Target: the C-terminal region of TonB from Chitinophaga: MNVFTQVDHMPEYPGGKAALAKFLVKNFRYPEQEQFQATFFCRFVIDTTGKVIAAGILNKSLAEWSPAERALVNAVTKMPKWKPGSCAGKVVPVLFVLPLRL

Starting nanobody (VHH), with residues numbered sequentially along each chain: QVQLVESGGGLVQAGGSLRLSCAASGSILYIDIMGWYRQAPGKQREVVATSKDDGITNYADSVKGRFTISRDNDKNTVDLQMNNLKPEDTADYYCRATGITDGFDLRAYWGQGTQVTVSS

The two are predicted to dock like this:
């Protein structure tokens, strides 16, 4: 499967970036009372049907994932279907990298 | 950048009412919790009331039945209606919001505060 990183139209989360942000807050527990600072780079593919597949942490194997990173990947796998990306009028699978800073 | 701007503070006689308002502006994708905190001279800052985006509210015991928090998710504002004010309500009142910005930074943000003085 050829996965695109640059396309004419990127995949869109249903309801846009604000809805994606809400989903992350509701499905990825974060410590409100602790001074926790971290940056996560979650990667996944939006396939041609809009399904989230191949979720993981950028440049890390499964054995290297922290508990927080595992929680983020788990939340990402629960996402509803996205609007798939397209290039030259054709729907294509697209790699998405989601940075999340705490 | 997220900026919280409070208004509505001032001097009021005991038994009176004030309405505080706070507006969040800037590169905001989603605000989870908005609320009001207060700090009286010589005391620690304490929560007064909070409102989640789904309508769940919480109040400090000392203000229940007298204060009402309300939130407008479309305008990103949170108001605190303060009734039957008492001298012990005298404090600096601070707006706080927790949310995610365009850069996907999940942070708590604070306003600069507004003074409420309740005279006897």
């Amino acid at each position: 499967m050829n996965v695109f990183t640059q396309v004419d139209h990127m995949p869109e989360y249903p309801g846009g970036k604000a809805a994606l942000a809400k989903f992350l807050v509701k499905n990825f527990r974060y410590p409100e009372q602790e001074q926790f600072q971290a940056t996560f780079f979650c990667r996944f593919v939006i396939d041609t049907t809009g399904k989230v597949i191949a979720a993981g942490i950028l440049n890390k194997s499964l054995a290297e994932w922290s508990p927080a990173e595992r929680a983020l990947v788990n939340a990402v796998t629960k996402m509803p279907k996205w609007k798939p990306g397209s290039c030259a009028g054709k729907v294509v699978p697209v790699l998405f990298v989601l940075p999340l800073r705490l | 950048q997220v900026q919280l701007v409070e208004s509505g503070g001032g001097l009021v006689q005991a038994g009176g009412s004030l309405r505080l308002s706070c507006a969040a502006s800037g590169s905001i994708l989603y605000i989870d919790i908005m609320g009001w905190y207060r700090q009286a001279p010589g005391k620690q800052r304490e929560v007064v009331a909070t409102s989640k985006d789904d309508g769940i509210t919480n109040y400090a015991d000392s203000v229940k039945g007298r204060f009402t928090i309300s939130r407008d998710n479309d305008k990103n504002t949170v108001d605190l209606q303060m009734n039957n004010l008492k001298p012990e309500d005298t404090a600096d009142y601070y707006c706080r919001a927790t949310g995610i910005t365009d850069g996907f930074d999940l942070r708590a943000y604070w306003g600069q505060g507004t003074q409420v003085t309740v005279s006897s």

All structures and binding outcomes here were computed, not measured.

## Variant 1: position 30

The CDR1 mutation p.Tyr30Phe left computed binding about level with the starting design, which remained the running best. Either ring lay against Ala21, Lys22 and Val25 of a target helix, suggesting that the hydroxyl added little.

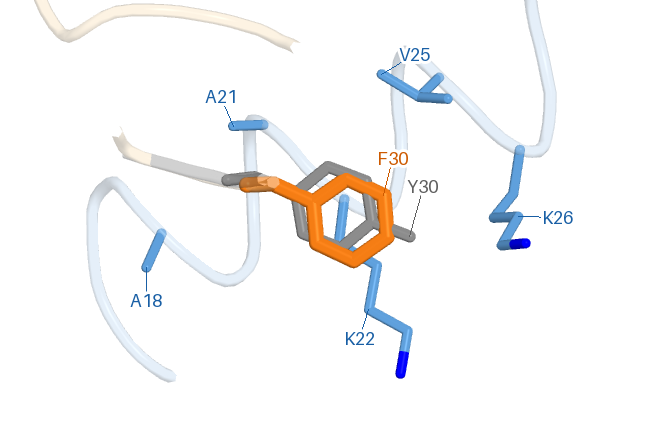
p.Tyr30Phe near target Ala21, Lys22 and Val25, with the old side chain gray, the new one orange and target residues blue. Here and below, any dashes link polar atoms that lie close in one sampled model; the text follows the consensus of the predictions, so the two can differ.

## Variant 2: positions 102 and 105

With p.Asp102Glu + p.Asp105Thr in CDR3, computed binding went up, and this became the running best. Asp102 had made no stable contact, whereas the longer glutamate just reached target Lys17. Thr105 still rested against target Arg101 but gave up the aspartate's salt bridge, which therefore seemed dispensable. Neither mutation was tested alone, so the credit could not be divided.

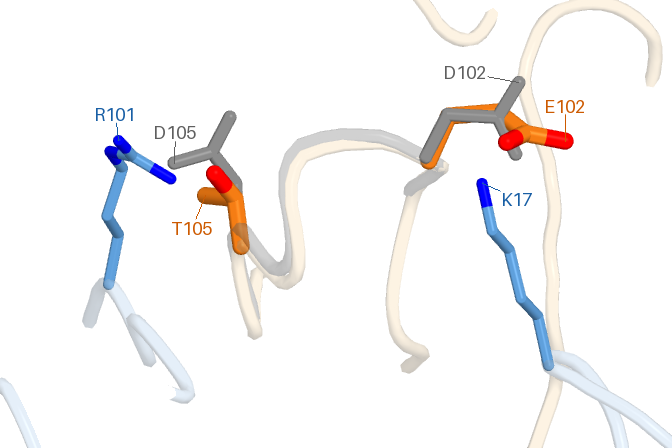
p.Asp102Glu + p.Asp105Thr with target Lys17 and Arg101.

## Variant 3: position 104

The CDR3 mutation p.Phe104Thr brought a large predicted loss and was discarded. Phe104 had nestled among target Leu20, Ala21, Leu24, Leu98 and Leu100, between helix and strand, while hydrogen bonding backbone to backbone with target Arg101. The variant could not be placed reliably on the target, probably because a small, polar side chain could not fill this hydrophobic site.

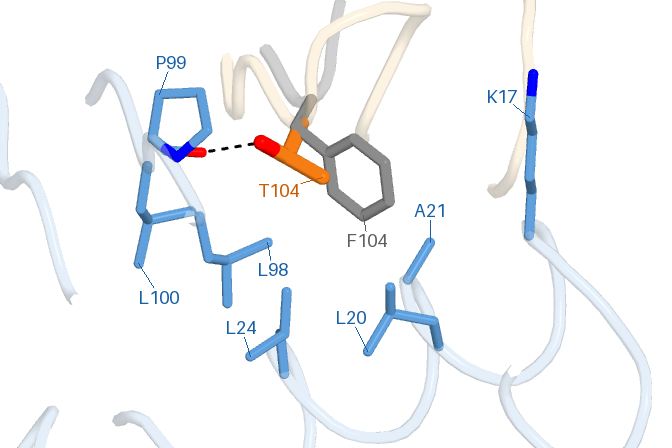
p.Phe104Thr among target Leu20, Leu24, Leu98 and Leu100.

## Variant 4: position 30

Applied to the updated running best, p.Tyr30Phe was predicted to be harmless but no improvement. The ring again covered target Ala21, Lys22 and Val25, and the tyrosine stayed.

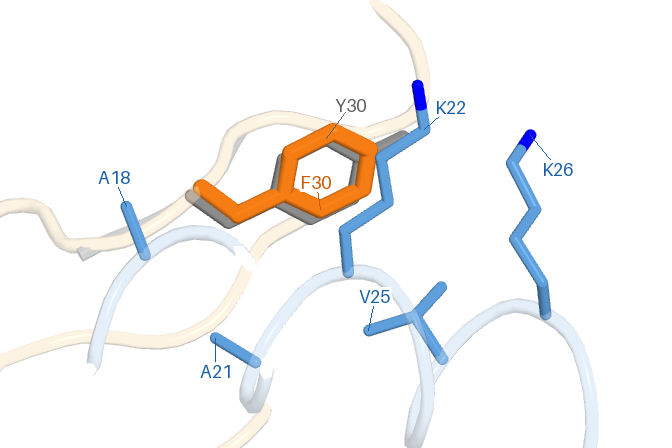
p.Tyr30Phe beside target Ala21, Lys22 and Val25.

## Variant 5: position 103

The predicted effect of p.Gly103Leu in CDR3 was neutral, so glycine was retained. Both residues hydrogen bonded to target Arg101 through their backbone, an interaction that needs no particular side chain. A salt bridge also appeared between binder Glu102 and target Lys17, without evident benefit.

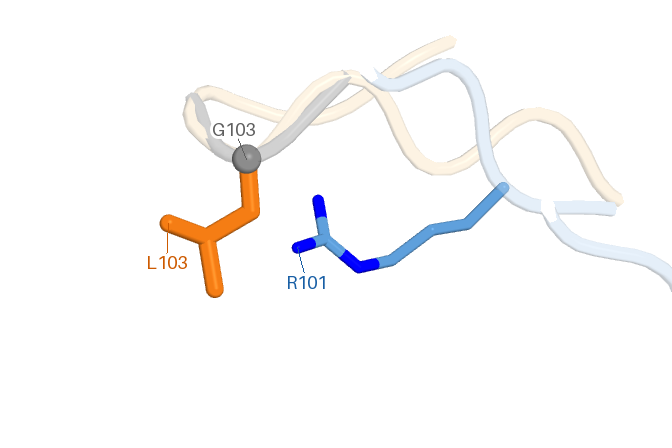
p.Gly103Leu beside target Arg101.

## Variant 6: position 104

Computed binding went down sharply with p.Phe104Gln, and the running best stood. No dependable bound arrangement emerged to replace the ring's contacts. Glutamine is longer than threonine, but its polar amide was presumably a poor match for the target's leucines.

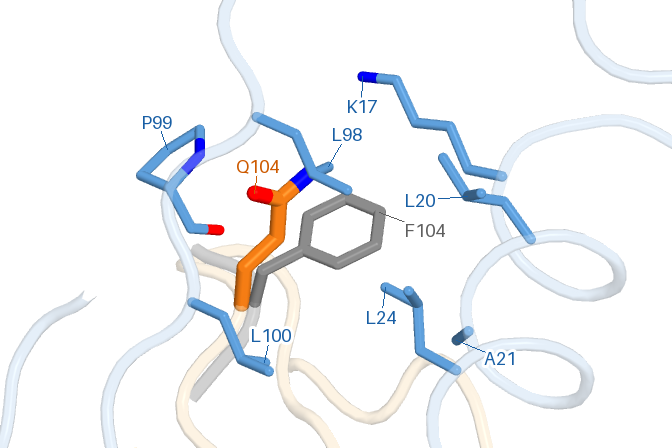
p.Phe104Gln among target Leu20, Leu24, Leu98 and Leu100.

## Variant 7: position 29

In CDR1, p.Leu29Gln was expected to reduce affinity and was not kept. Leucine had leaned on target Lys17 and Ala21, while glutamine touched Ala18 and Ala21, and binder Tyr30 lost its contact with Ala21. New CDR3 contacts with target Lys17 and Val25 did not compensate. The alanines and the lysine's hydrocarbon stem probably suited a nonpolar partner better.

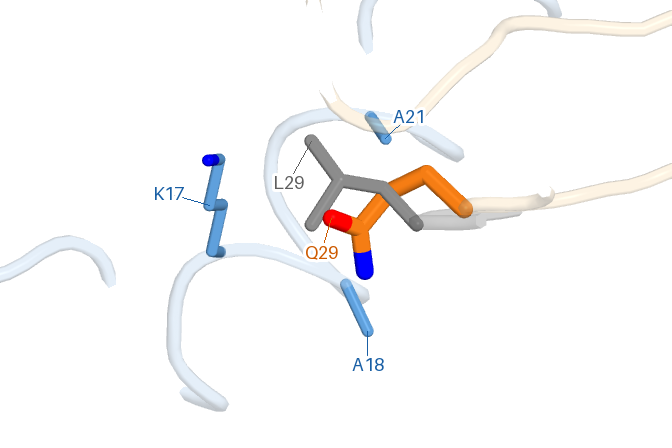
p.Leu29Gln near target Lys17, Ala18 and Ala21.

## Variant 8: positions 104 and 107

The CDR3 pair p.Phe104Ile + p.Arg107Phe had a negative predicted effect and was dropped. Ile104 reached only Leu20 and Leu100 of the target's hydrophobic site and lost the backbone pairing with Arg101. Arg107 had grazed target Leu102, whereas Phe107 made a backbone hydrogen bond to target Tyr30.

The nanobody shifted, bringing its Leu106 against target Phe28 and Phe40 while its Gly103 and Thr105 left target Arg101. Incomplete filling by isoleucine was a plausible cause, though the mutations were not separated.

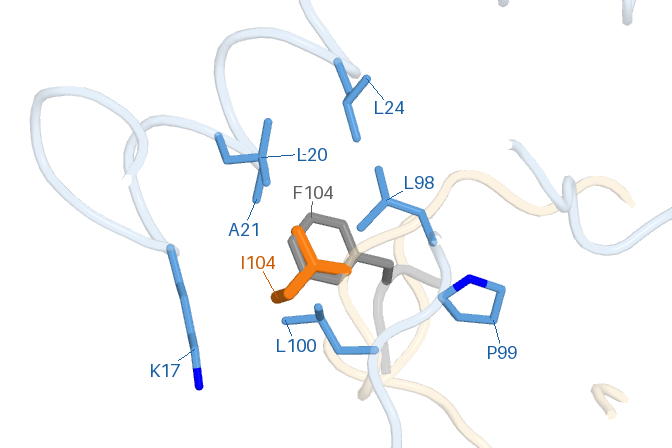
p.Phe104Ile among target Leu20, Leu24, Leu98 and Leu100.

## Variant 9: positions 104 and 106

Combining p.Phe104Ile + p.Leu106Ile was predicted to be very harmful, leaving the running best unchanged. Leu106 had touched target Leu102 and, like Phe104, paired with the backbone of target Arg101. The variant yielded no trustworthy complex. Both replacements were hydrophobic, so side-chain shape probably mattered too, although each mutation's share was unknown.

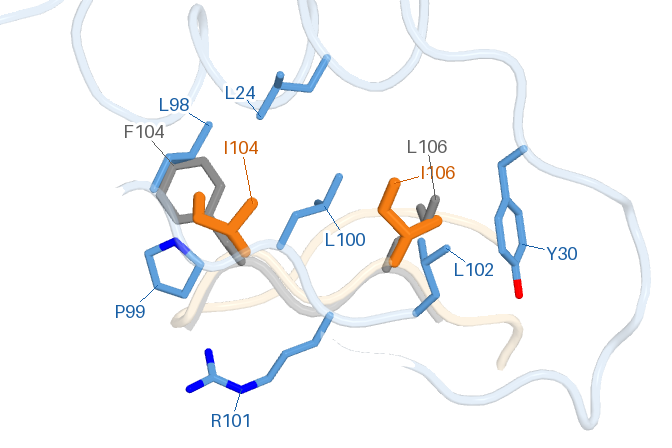
p.Phe104Ile + p.Leu106Ile near target Leu24, Leu100, Arg101 and Leu102.

## Variant 10: position 101

A predicted gain followed p.Thr101Asp in CDR3, making it the running best. Neither residue touched the target consistently, so contacts did not explain the result. Added negative charge may have complemented this lysine- and arginine-bearing face from a distance.

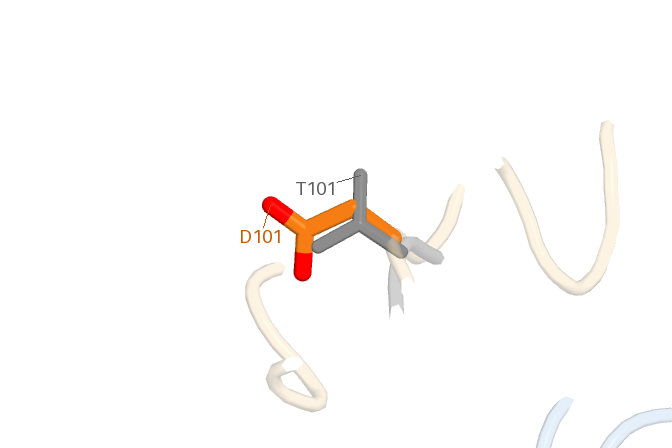
p.Thr101Asp, with no target residue close enough to draw.

## Variant 11: positions 30 and 103

Computed binding held roughly steady with p.Tyr30Phe + p.Gly103Ser, and neither was adopted. Phe30 preserved the tyrosine's helix contacts. Gly103 lacked a stable contact in the current running best, while Ser103 made a backbone hydrogen bond to target Arg101. Binder Glu102 also formed a salt bridge with target Lys17, again without a clear advantage.

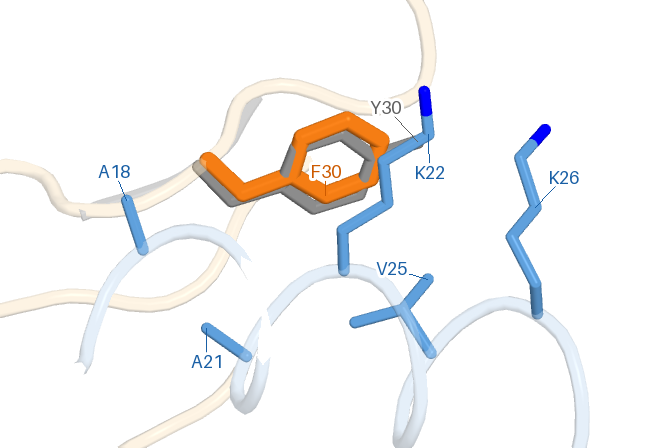
p.Tyr30Phe next to target Ala21, Lys22 and Val25.

## Variant 12: position 103

On its own, p.Gly103Ser was expected to leave affinity about the same and was set aside. Its backbone hydrogen bond to target Arg101 reappeared. Together with the leucine result, this suggested a tolerant position.

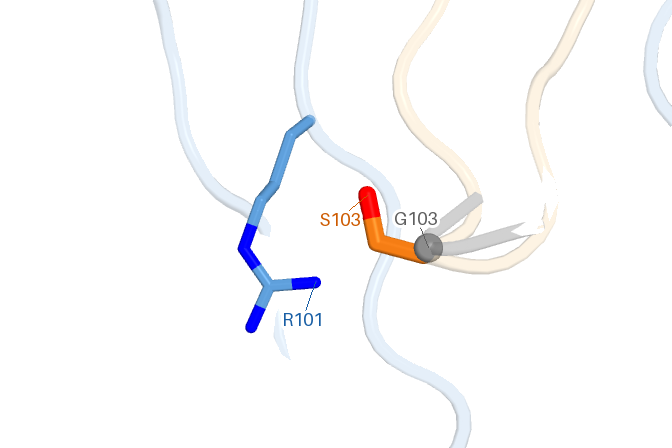
p.Gly103Ser beside target Arg101.

## Variant 13: position 98

The CDR3 mutation p.Thr98Val had no appreciable predicted effect, so threonine stayed. Replacing a hydroxyl with a methyl gave a contact with target Tyr30 where the running best had no persistent one, but this small addition apparently counted for little.

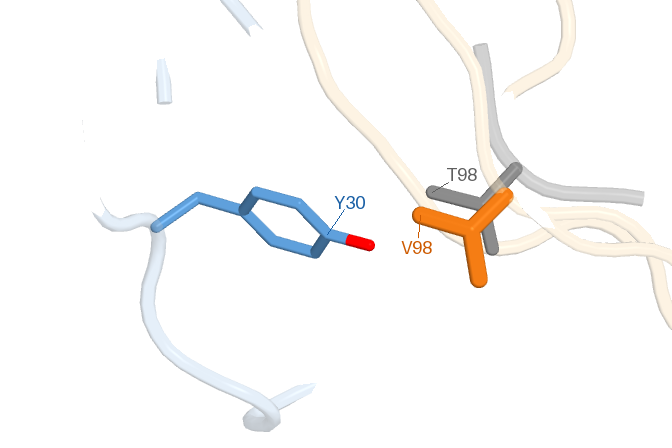
p.Thr98Val beside target Tyr30.

## Variant 14: position 106

Computed binding went down with p.Leu106Thr, which was not carried forward. Threonine kept the backbone pairing with target Arg101 and the contact with target Leu102, but lost leucine's reach to target Tyr30. The longer, nonpolar side chain thus seemed to contribute beyond what the backbone supplied.

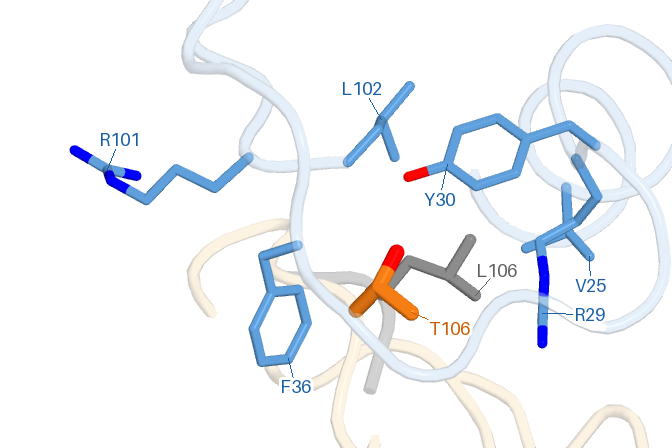
p.Leu106Thr near target Tyr30, Arg101 and Leu102.

## Variant 15: position 99

In CDR3, p.Gly99Ala was expected to enhance affinity and became the running best. Neither residue made a lasting target contact, but binder Glu102 gained a salt bridge with target Lys17 and binder Leu106 met target Val25. Similar contacts had appeared earlier without a predicted gain, so they were an incomplete explanation. Alanine, being less flexible than glycine, may have steadied the loop.

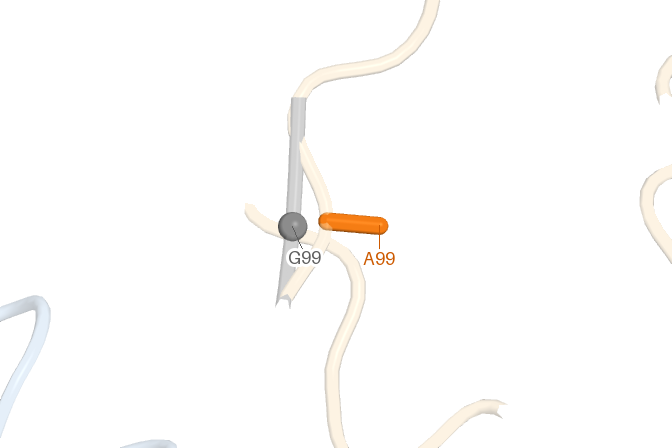
p.Gly99Ala, with no target residue near enough to show.

## Variant 16: positions 104 and 107

For p.Phe104Tyr + p.Arg107Val the predicted effect was negative, and the running best was retained. Tyr104 kept the backbone pairing and stayed among the target's leucines, exchanging contact with Ala21 for Leu100. Val107 only brushed target Leu102, losing arginine's hydrogen bond to that residue's backbone, and the salt bridge from binder Glu102 to target Lys17 disappeared. A hydroxyl in a hydrophobic site, the lost bonds, or both could have been responsible.

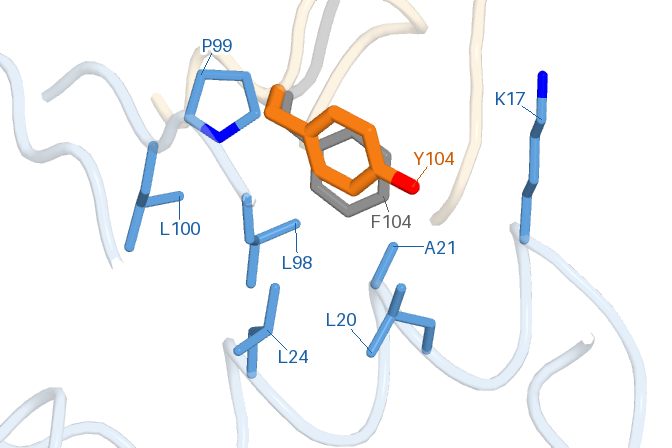
p.Phe104Tyr among target Leu20, Ala21, Leu24, Leu98 and Leu100.

## The final design

The best design overall was variant 15, carrying p.Gly99Ala + p.Thr101Asp + p.Asp102Glu + p.Asp105Thr, all in CDR3. Its predicted binding was far better than that of the start, and its interface was modelled with confidence.

Final sequence: QVQLVESGGGLVQAGGSLRLSCAASGSILYIDIMGWYRQAPGKQREVVATSKDDGITNYADSVKGRFTISRDNDKNTVDLQMNNLKPEDTADYYCRATAIDEGFTLRAYWGQGTQVTVSS

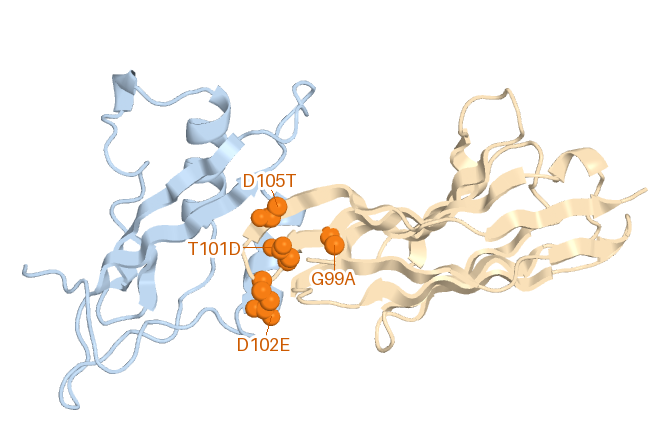
The final complex, with the target pale blue, the binder pale orange and side chains differing from the start as orange spheres.

## What the predictions favored

Above all, the predictions favored phenylalanine at binder position 104, set among target Leu20, Ala21, Leu24 and Leu98. They also favored leucine at 106, against target Val25 and Leu102, with both binder residues pairing with the backbone of target Arg101. Along the target helix, they preferred nonpolar leucine at binder position 29 and accepted either tyrosine or phenylalanine at 30.

Acidic binder residues met the surrounding positive charges: Glu102 paired with target Lys17, while Asp32 and Asp53, never varied, paired with target Lys26 and, for Asp53, Lys22. Binder Ala99 and Asp101 were predicted to help without direct contact. Thr105 served without a salt bridge, and positions 98 and 103 tolerated the replacements tried.

The changes to avoid, on these predictions, were polar residues at binder position 104, glutamine at 29 and threonine at 106. Isoleucine or tyrosine at 104, isoleucine at 106 and replacements of Arg107 also accompanied predicted losses, but were tested only in pairs.